Side-chain substitutions in a helical minibinder against MazF

The target was the mRNA interferase MazF from Actinomycetes, and the binder was a 71-residue minibinder. Every structure and binding outcome here was predicted by a computational model, and none was measured in an assay.

Target sequence: MTGDYGYSRGEVFRIKAPRDQRGHEQDGTRYAVIVQANHLLSLSTVLVAPTSTSSRETDFRPEVEVRGKTTRVLVEQTRAVDPGRLGESVGWLTGPEMAAVDQALKDVLGLP

Starting design: HMTREERREAYENLLVAFTEYYDSVRDLLERYERHGDPDDPETREIIRLFREELEAAGAIIEKLEEALDNM

Modelled complex:
């Protein structure tokens, strides 16, 4: 074990875009938020929600600040990704921002 | 508000995501159960946490499957 994966819930990473989708890359989405609880340290995949500055404003896409710019967390597009797709760590959501993401994800999932 | 079509697409995407996550955690749990020292308290705690995570993810997968079936 190398201890090379240091990621936490609410941490924002640059993420590599998949190119296997029939030529469809998501424009403007280059960051993702770790949304899984981080009490588990050694998972081979992580759940991340991408961000996008060009996405449609809706109740279920919380606005957050990443690298000094307002963006939206696309909780309904949460994906499991291999840690190797996580690039540079670029910051952390604030506590209130992460709480909004949690609530949006619960709302989409129909959870109390 | 999320439209019906947006909700269906979200559920389909989230089902894939949670299933892939579930499978990853299950594979790790099986490795710990097969190769871990059952008398080591740290190993027992990790197994417990993975089992709890599988239960939580599994419940979400079931809810997503039911929701999609009823659409």
């Amino acid at each position: 074990m190398t201890g090379d994966y240091g990621y936490s819930r609410g941490e924002v990473f640059r993420i590599k875009a998949p190119r296997d989708q029939r030529g469809h890359e998501q424009d403007g989405t280059r960051y993702a938020v770790i949304v899984q609880a981080n009490h588990l340290l050694s998972l081979s995949t992580v759940l991340v929600a991408p961000t996008s500055t060009s996405s449609r404003e809706t109740d279920f896409r919380p606005e957050v600040e990443v690298r000094g710019k307002t963006t939206r967390v696309l909780v309904e597009q949460t994906r499991a990704v291999d840690p190797g797709r996580l690039g540079e760590s670029v910051g952390w959501l604030t506590g209130p921002e992460m709480a909004a993401v949690d609530q949006a994800l619960k709302d989409v999932l129909g959870l109390p | 508000h999320m439209t019906r079509e947006e909700r269906r697409e979200a559920y389909e995407n989230l089902l894939v995501a949670f299933t892939e996550y579930y499978d990853s955690v299950r594979d790790l749990l099986e490795r710990y159960e097969r190769h871990g020292d059952p008398d080591d308290p740290e190993t027992r705690e990790i197994i417990r946490l993975f089992r709890e995570e599988l239960e939580a993810a599994g419940a979400i997968i079931e809810k997503l499957e039911e929701a999609l079936d009823n659409m």

The starting design laid two helices against MazF. Along helix 1, binder R7, N13 and S24 hydrogen-bonded to the target backbone, while L14, F18 and Y21 covered a largely nonpolar surface that included target L109, L47 and L43. Helix 2 touched the loop around target L40 and, further along, target L109 and L111. Each variant was built on the best design so far, called the reference, and compared with it.

1. The F18I form was predicted to bind MazF far worse than the reference. Binder F18, in helix 1, had rested on target L47 and L109, and with isoleucine the binder could not be placed reliably. The shorter, branched side chain probably could not span those leucines as the ring had.

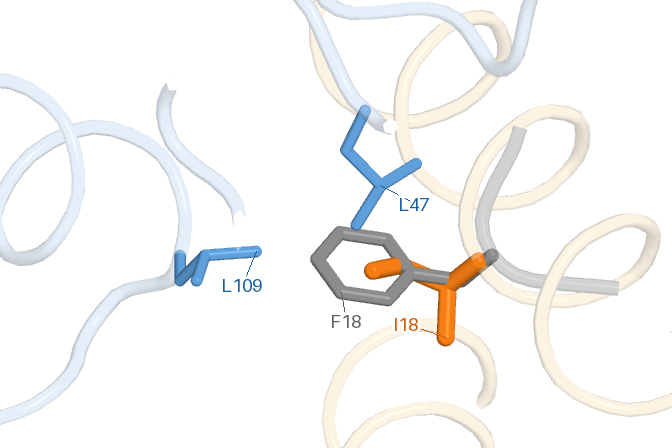
F18I with target L47 and L109, showing the old side chain in gray, the new one in orange and target residues in blue. Each close-up shows one of several predicted models, with close polar atoms joined by dashes; a bond that most other predictions lack is treated as absent in the text.

2. Next came V25L, which hurt predicted binding. Binder V25, in helix 1, had touched target L43, and the variant had no dependable pose. Both side chains are hydrophobic, so leucine's extra length or different shape was the likely problem.

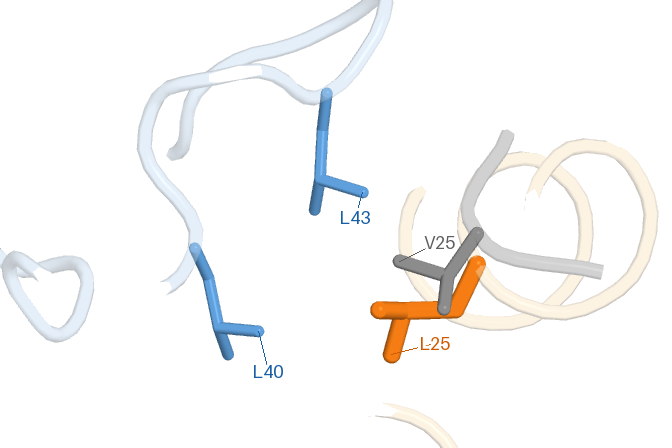
V25L beside target L40 and L43.

3. The model suggested that K63H raised affinity. Binder K63, in helix 2, had leaned on target L111. Histidine kept that contact and added a hydrogen bond to the backbone of target L109, plausibly because its compact ring held a donor in a suitable place. Contacts also shifted elsewhere, with binder Y21 trading target L43 for T45 and V46. K63H was carried forward in the new reference.

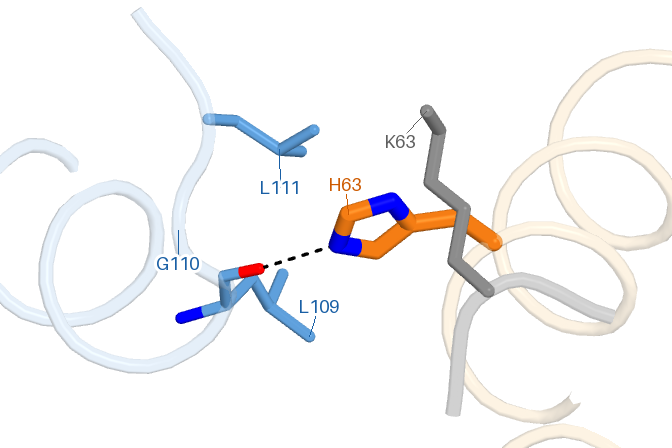
K63H with target L109, G110 and L111.

4. Against MazF, the A17E form performed far worse than the reference in the prediction. Binder A17, midway along helix 1, had sat against target R79. A salt bridge might have seemed possible, but no reliable complex emerged, suggesting too little room for glutamate.

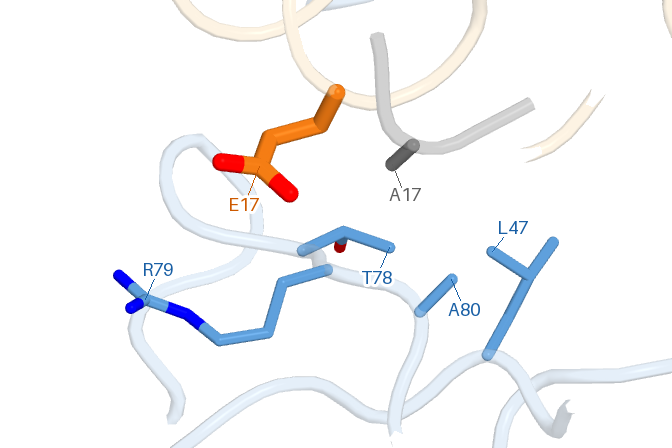
A17E near target L47, T78, R79 and A80.

5. With L14V, modelled binding suffered badly. Binder L14, in helix 1, had bridged target T78 and L109, and the variant found no convincing placement. Valine probably reached less far into this space, and it also suits helices less well.

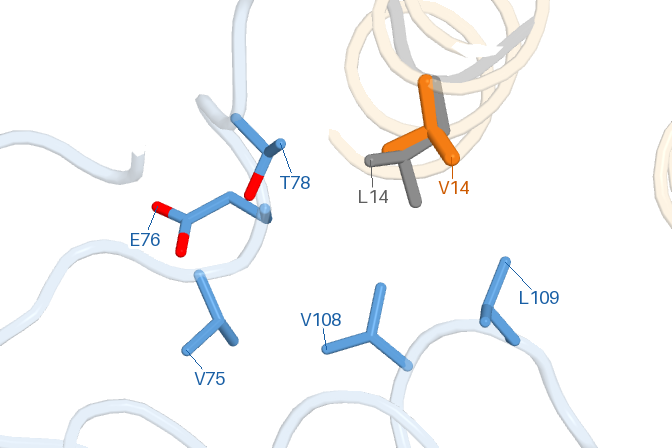
L14V laid onto the reference pose, with target T78, V108 and L109.

6. The model indicated that E45R left affinity about where it was. Neither side chain at this helix 2 position made a lasting contact with MazF, which probably explains why reversing the charge mattered so little. The reference kept E45.

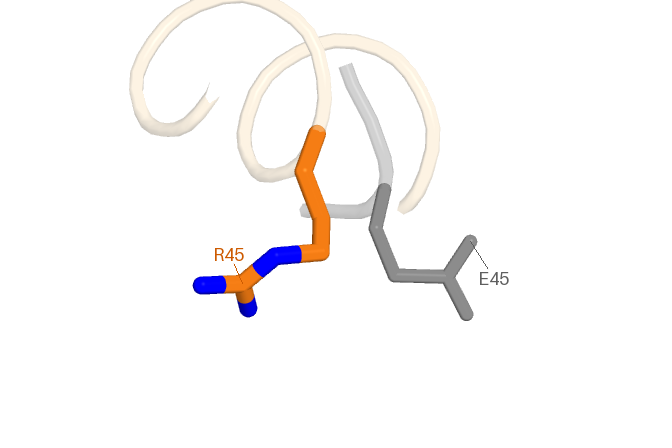
E45R, with no target residue close enough to be drawn.

7. The L28F form was expected to bind worse than the reference. In the reference, binder L28 of helix 1 lay against target L41, whereas phenylalanine met target L43. Nearby, binder S24 gained a hydrogen bond to target S44 but lost its bond to the T45 backbone. The larger ring may have nudged this end of the helix out of position.

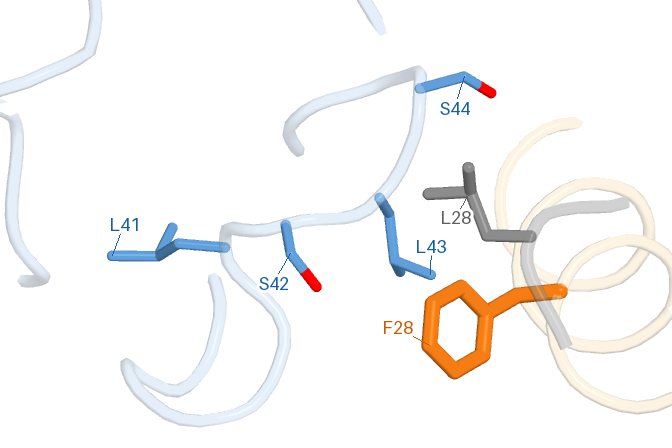
L28F alongside target L41, S42, L43 and S44.

8. Then came S24L, which sharply reduced predicted binding. Binder S24, in helix 1, had hydrogen-bonded to both the side chain and backbone of target T45. With leucine, the binder's position became uncertain. Losing the hydroxyl and adding bulk could both have contributed.

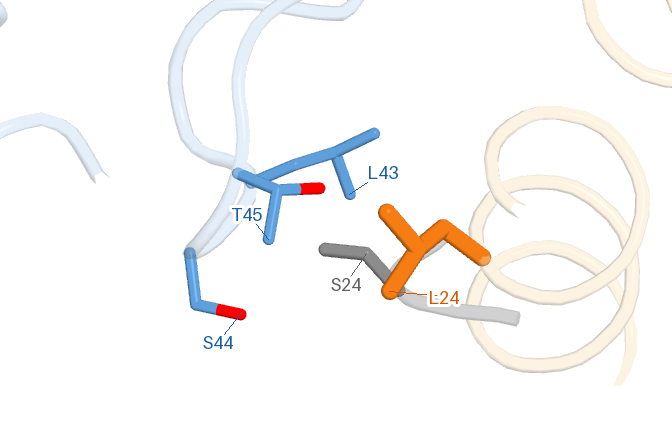
S24L facing target L43, S44 and T45.

9. According to the model, L14F left affinity roughly unchanged. Phenylalanine retained leucine's contacts with target T78 and L109 and also reached E76, L105 and V108. Together with L14V, this suggested that the position needed at least leucine's reach, although the contacts did not explain why wider packing brought no gain. The reference kept L14.

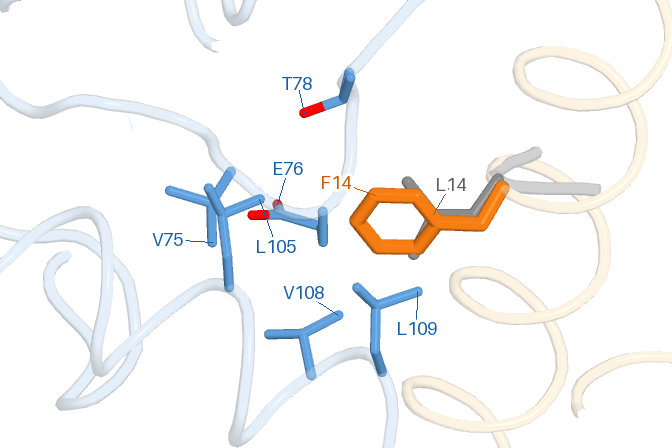
L14F among target E76, T78, L105, V108 and L109.

10. The R7K form fell far below the reference in computed binding. Binder R7, early in helix 1, had hydrogen-bonded to the backbone of target D107 and V108, and the lysine variant gave no trustworthy pose. Since the charge was preserved, what mattered was probably arginine's flat guanidinium group, which can engage neighboring carbonyls at once.

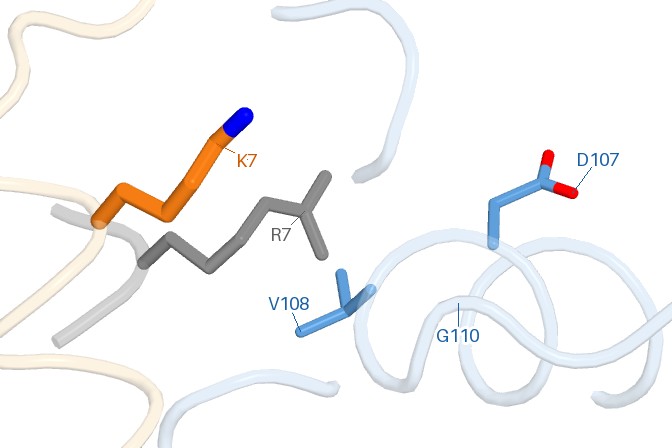
R7K with target D107, V108 and G110.

11. Turning to S24Q, predicted binding dropped steeply. Glutamine still touched target T45 but made none of serine's hydrogen bonds, and binder E53 also lost its bond to target Q36. Polarity alone was apparently insufficient, perhaps because the longer side chain carried its amide past the groups that serine reached.

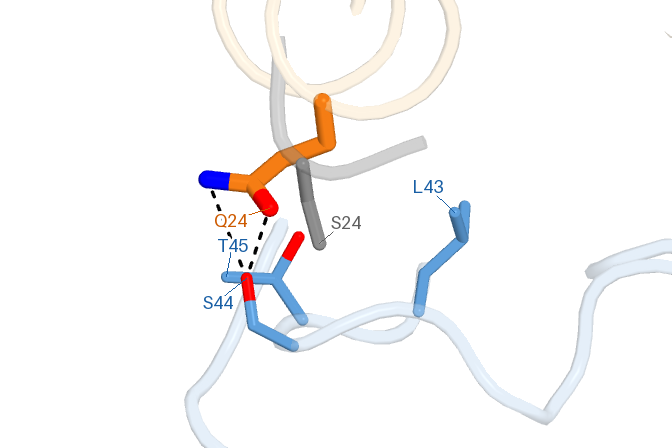
S24Q beside target L43, S44 and T45.

12. The model suggested that A17W left affinity much lower than before. Alanine had fitted against target R79, but tryptophan yielded no well-defined complex. An acidic and an aromatic replacement had now both fared poorly, pointing to size as the shared problem against this target strand.

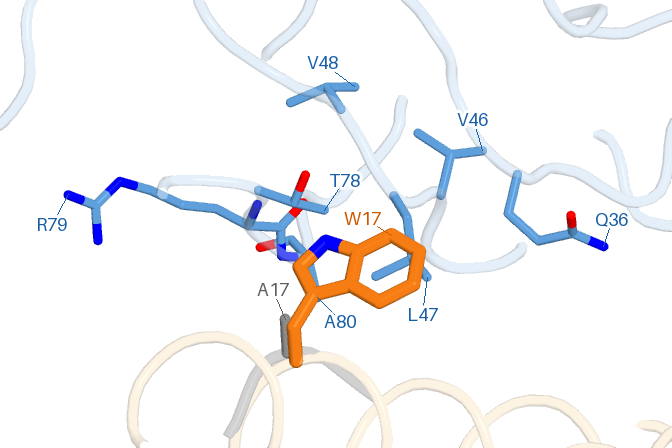
A17W laid onto the reference pose, with target Q36, L47, R79 and their neighbors.

13. The L49F form bound worse than the reference in the model. Binder L49, in helix 2, had contacted target L40, and phenylalanine added target H39. However, binder Y21 lost contact with target V46, and binder E53 lost its hydrogen bond to target Q36. The ring may have disturbed the fit, though the contacts gave no clear cause.

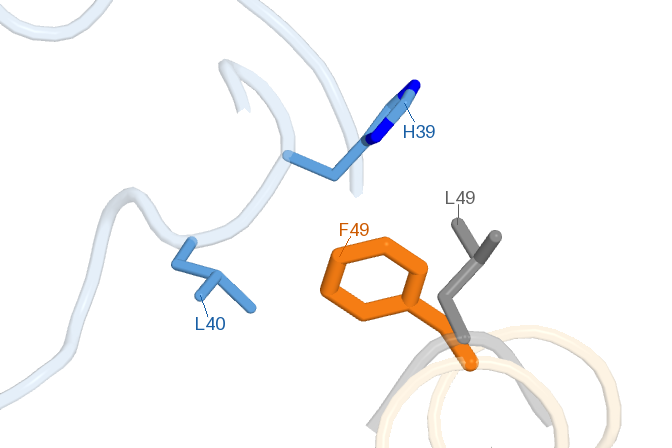
L49F next to target H39 and L40.

14. As for N13S, it greatly weakened predicted binding. Binder N13, in helix 1, had hydrogen-bonded to the backbone of target E76 and T78 while touching Q77. The serine variant had no reliable placement. Asparagine's amide can donate and accept hydrogen bonds through separate atoms, a bridge that a short hydroxyl probably could not reproduce.

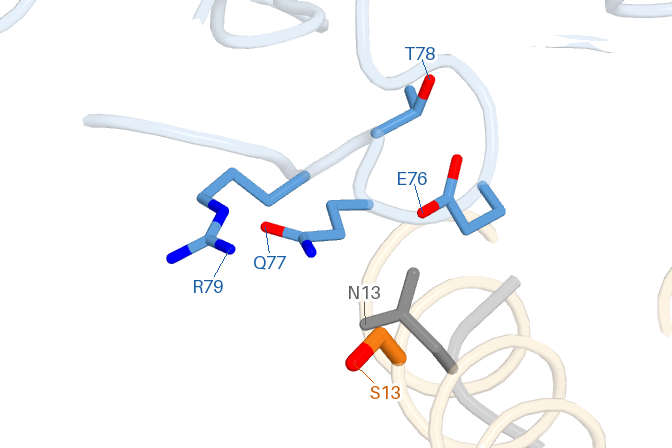
N13S with target E76, Q77, T78 and R79.

15. The model indicated that S24A lowered affinity. Alanine stayed against target T45 but could not make serine's hydrogen bonds. The penalty was smaller than with leucine or glutamine, suggesting that losing the hydroxyl carried one cost and adding bulk another.

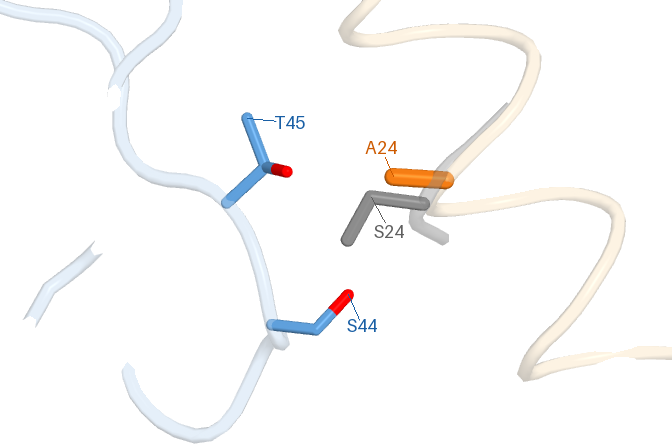
S24A near target S44 and T45.

16. The H63W form was predicted to perform far worse than the reference. Tryptophan lay against target L109 and G110, giving up histidine's hydrogen bond to the L109 backbone and its contact with L111. Of the three side chains tried here, only histidine made that bond, supporting the idea that its geometry suited this site.

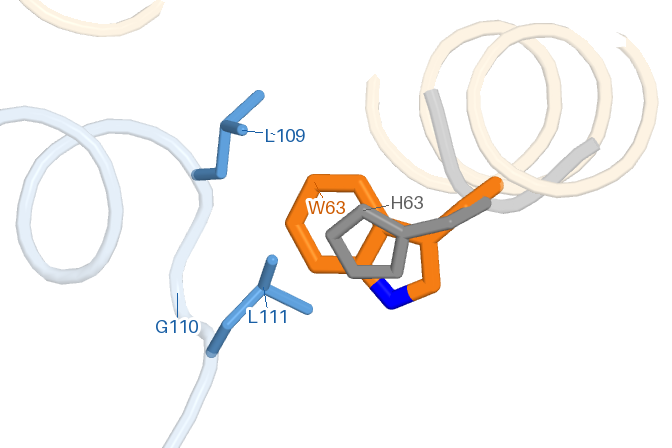
H63W beside target L109, G110 and L111.

17. With F50A, predicted binding improved. In the reference, binder F50 of helix 2 had pressed against target L41, whereas alanine only grazed target L40. Removing the ring may have let the target loop settle against the binder, but the contacts did not establish this. Binder Y21 and E53 lost their contacts with target V46 and Q36, just as in several weaker variants, so those contacts appeared dispensable. F50A was carried forward.

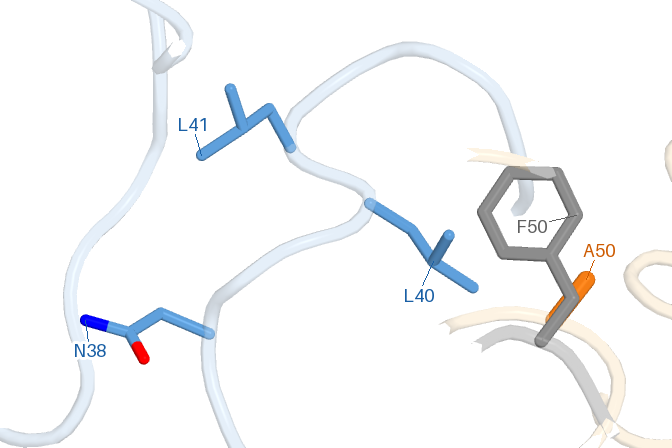
F50A with target N38, L40 and L41.

The best design overall was K63H+F50A. Its predicted binding was far better than that of the start, and its interface was modelled with confidence.

Final design: HMTREERREAYENLLVAFTEYYDSVRDLLERYERHGDPDDPETREIIRLAREELEAAGAIIEHLEEALDNM

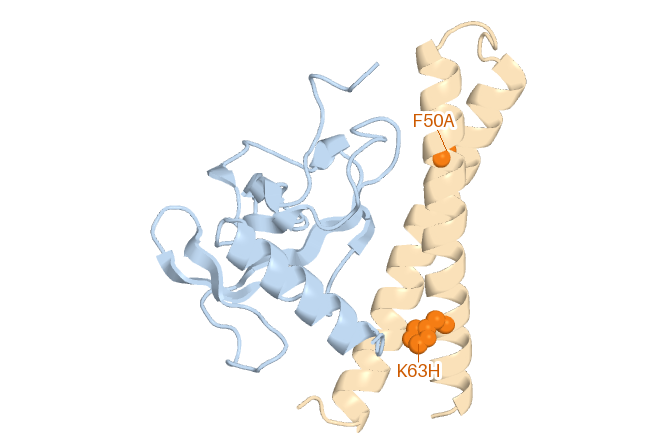
The whole final complex, with the target in pale blue, the binder in pale orange and the K63H+F50A side chains as orange spheres.

Against this target, the predictions favor a binder whose polar side chains meet exposed backbone precisely. Those anchors are binder R7 at target D107 and V108, binder N13 at target E76 and T78, binder S24 at target T45, and binder H63 at target L109. Between them, the predictions favor hydrophobic packing on target L109 and L47, with leucine or phenylalanine at binder position 14 and phenylalanine at 18.

Elsewhere on the binder, they favor modest size: alanine at 17 and 50, valine at 25, and leucine over phenylalanine at 28 and 49. The changes to avoid are replacing a polar anchor even with a similar residue, shortening the side chains at 14 and 18, and adding bulk against target R79 or the loop around target L40 and L43.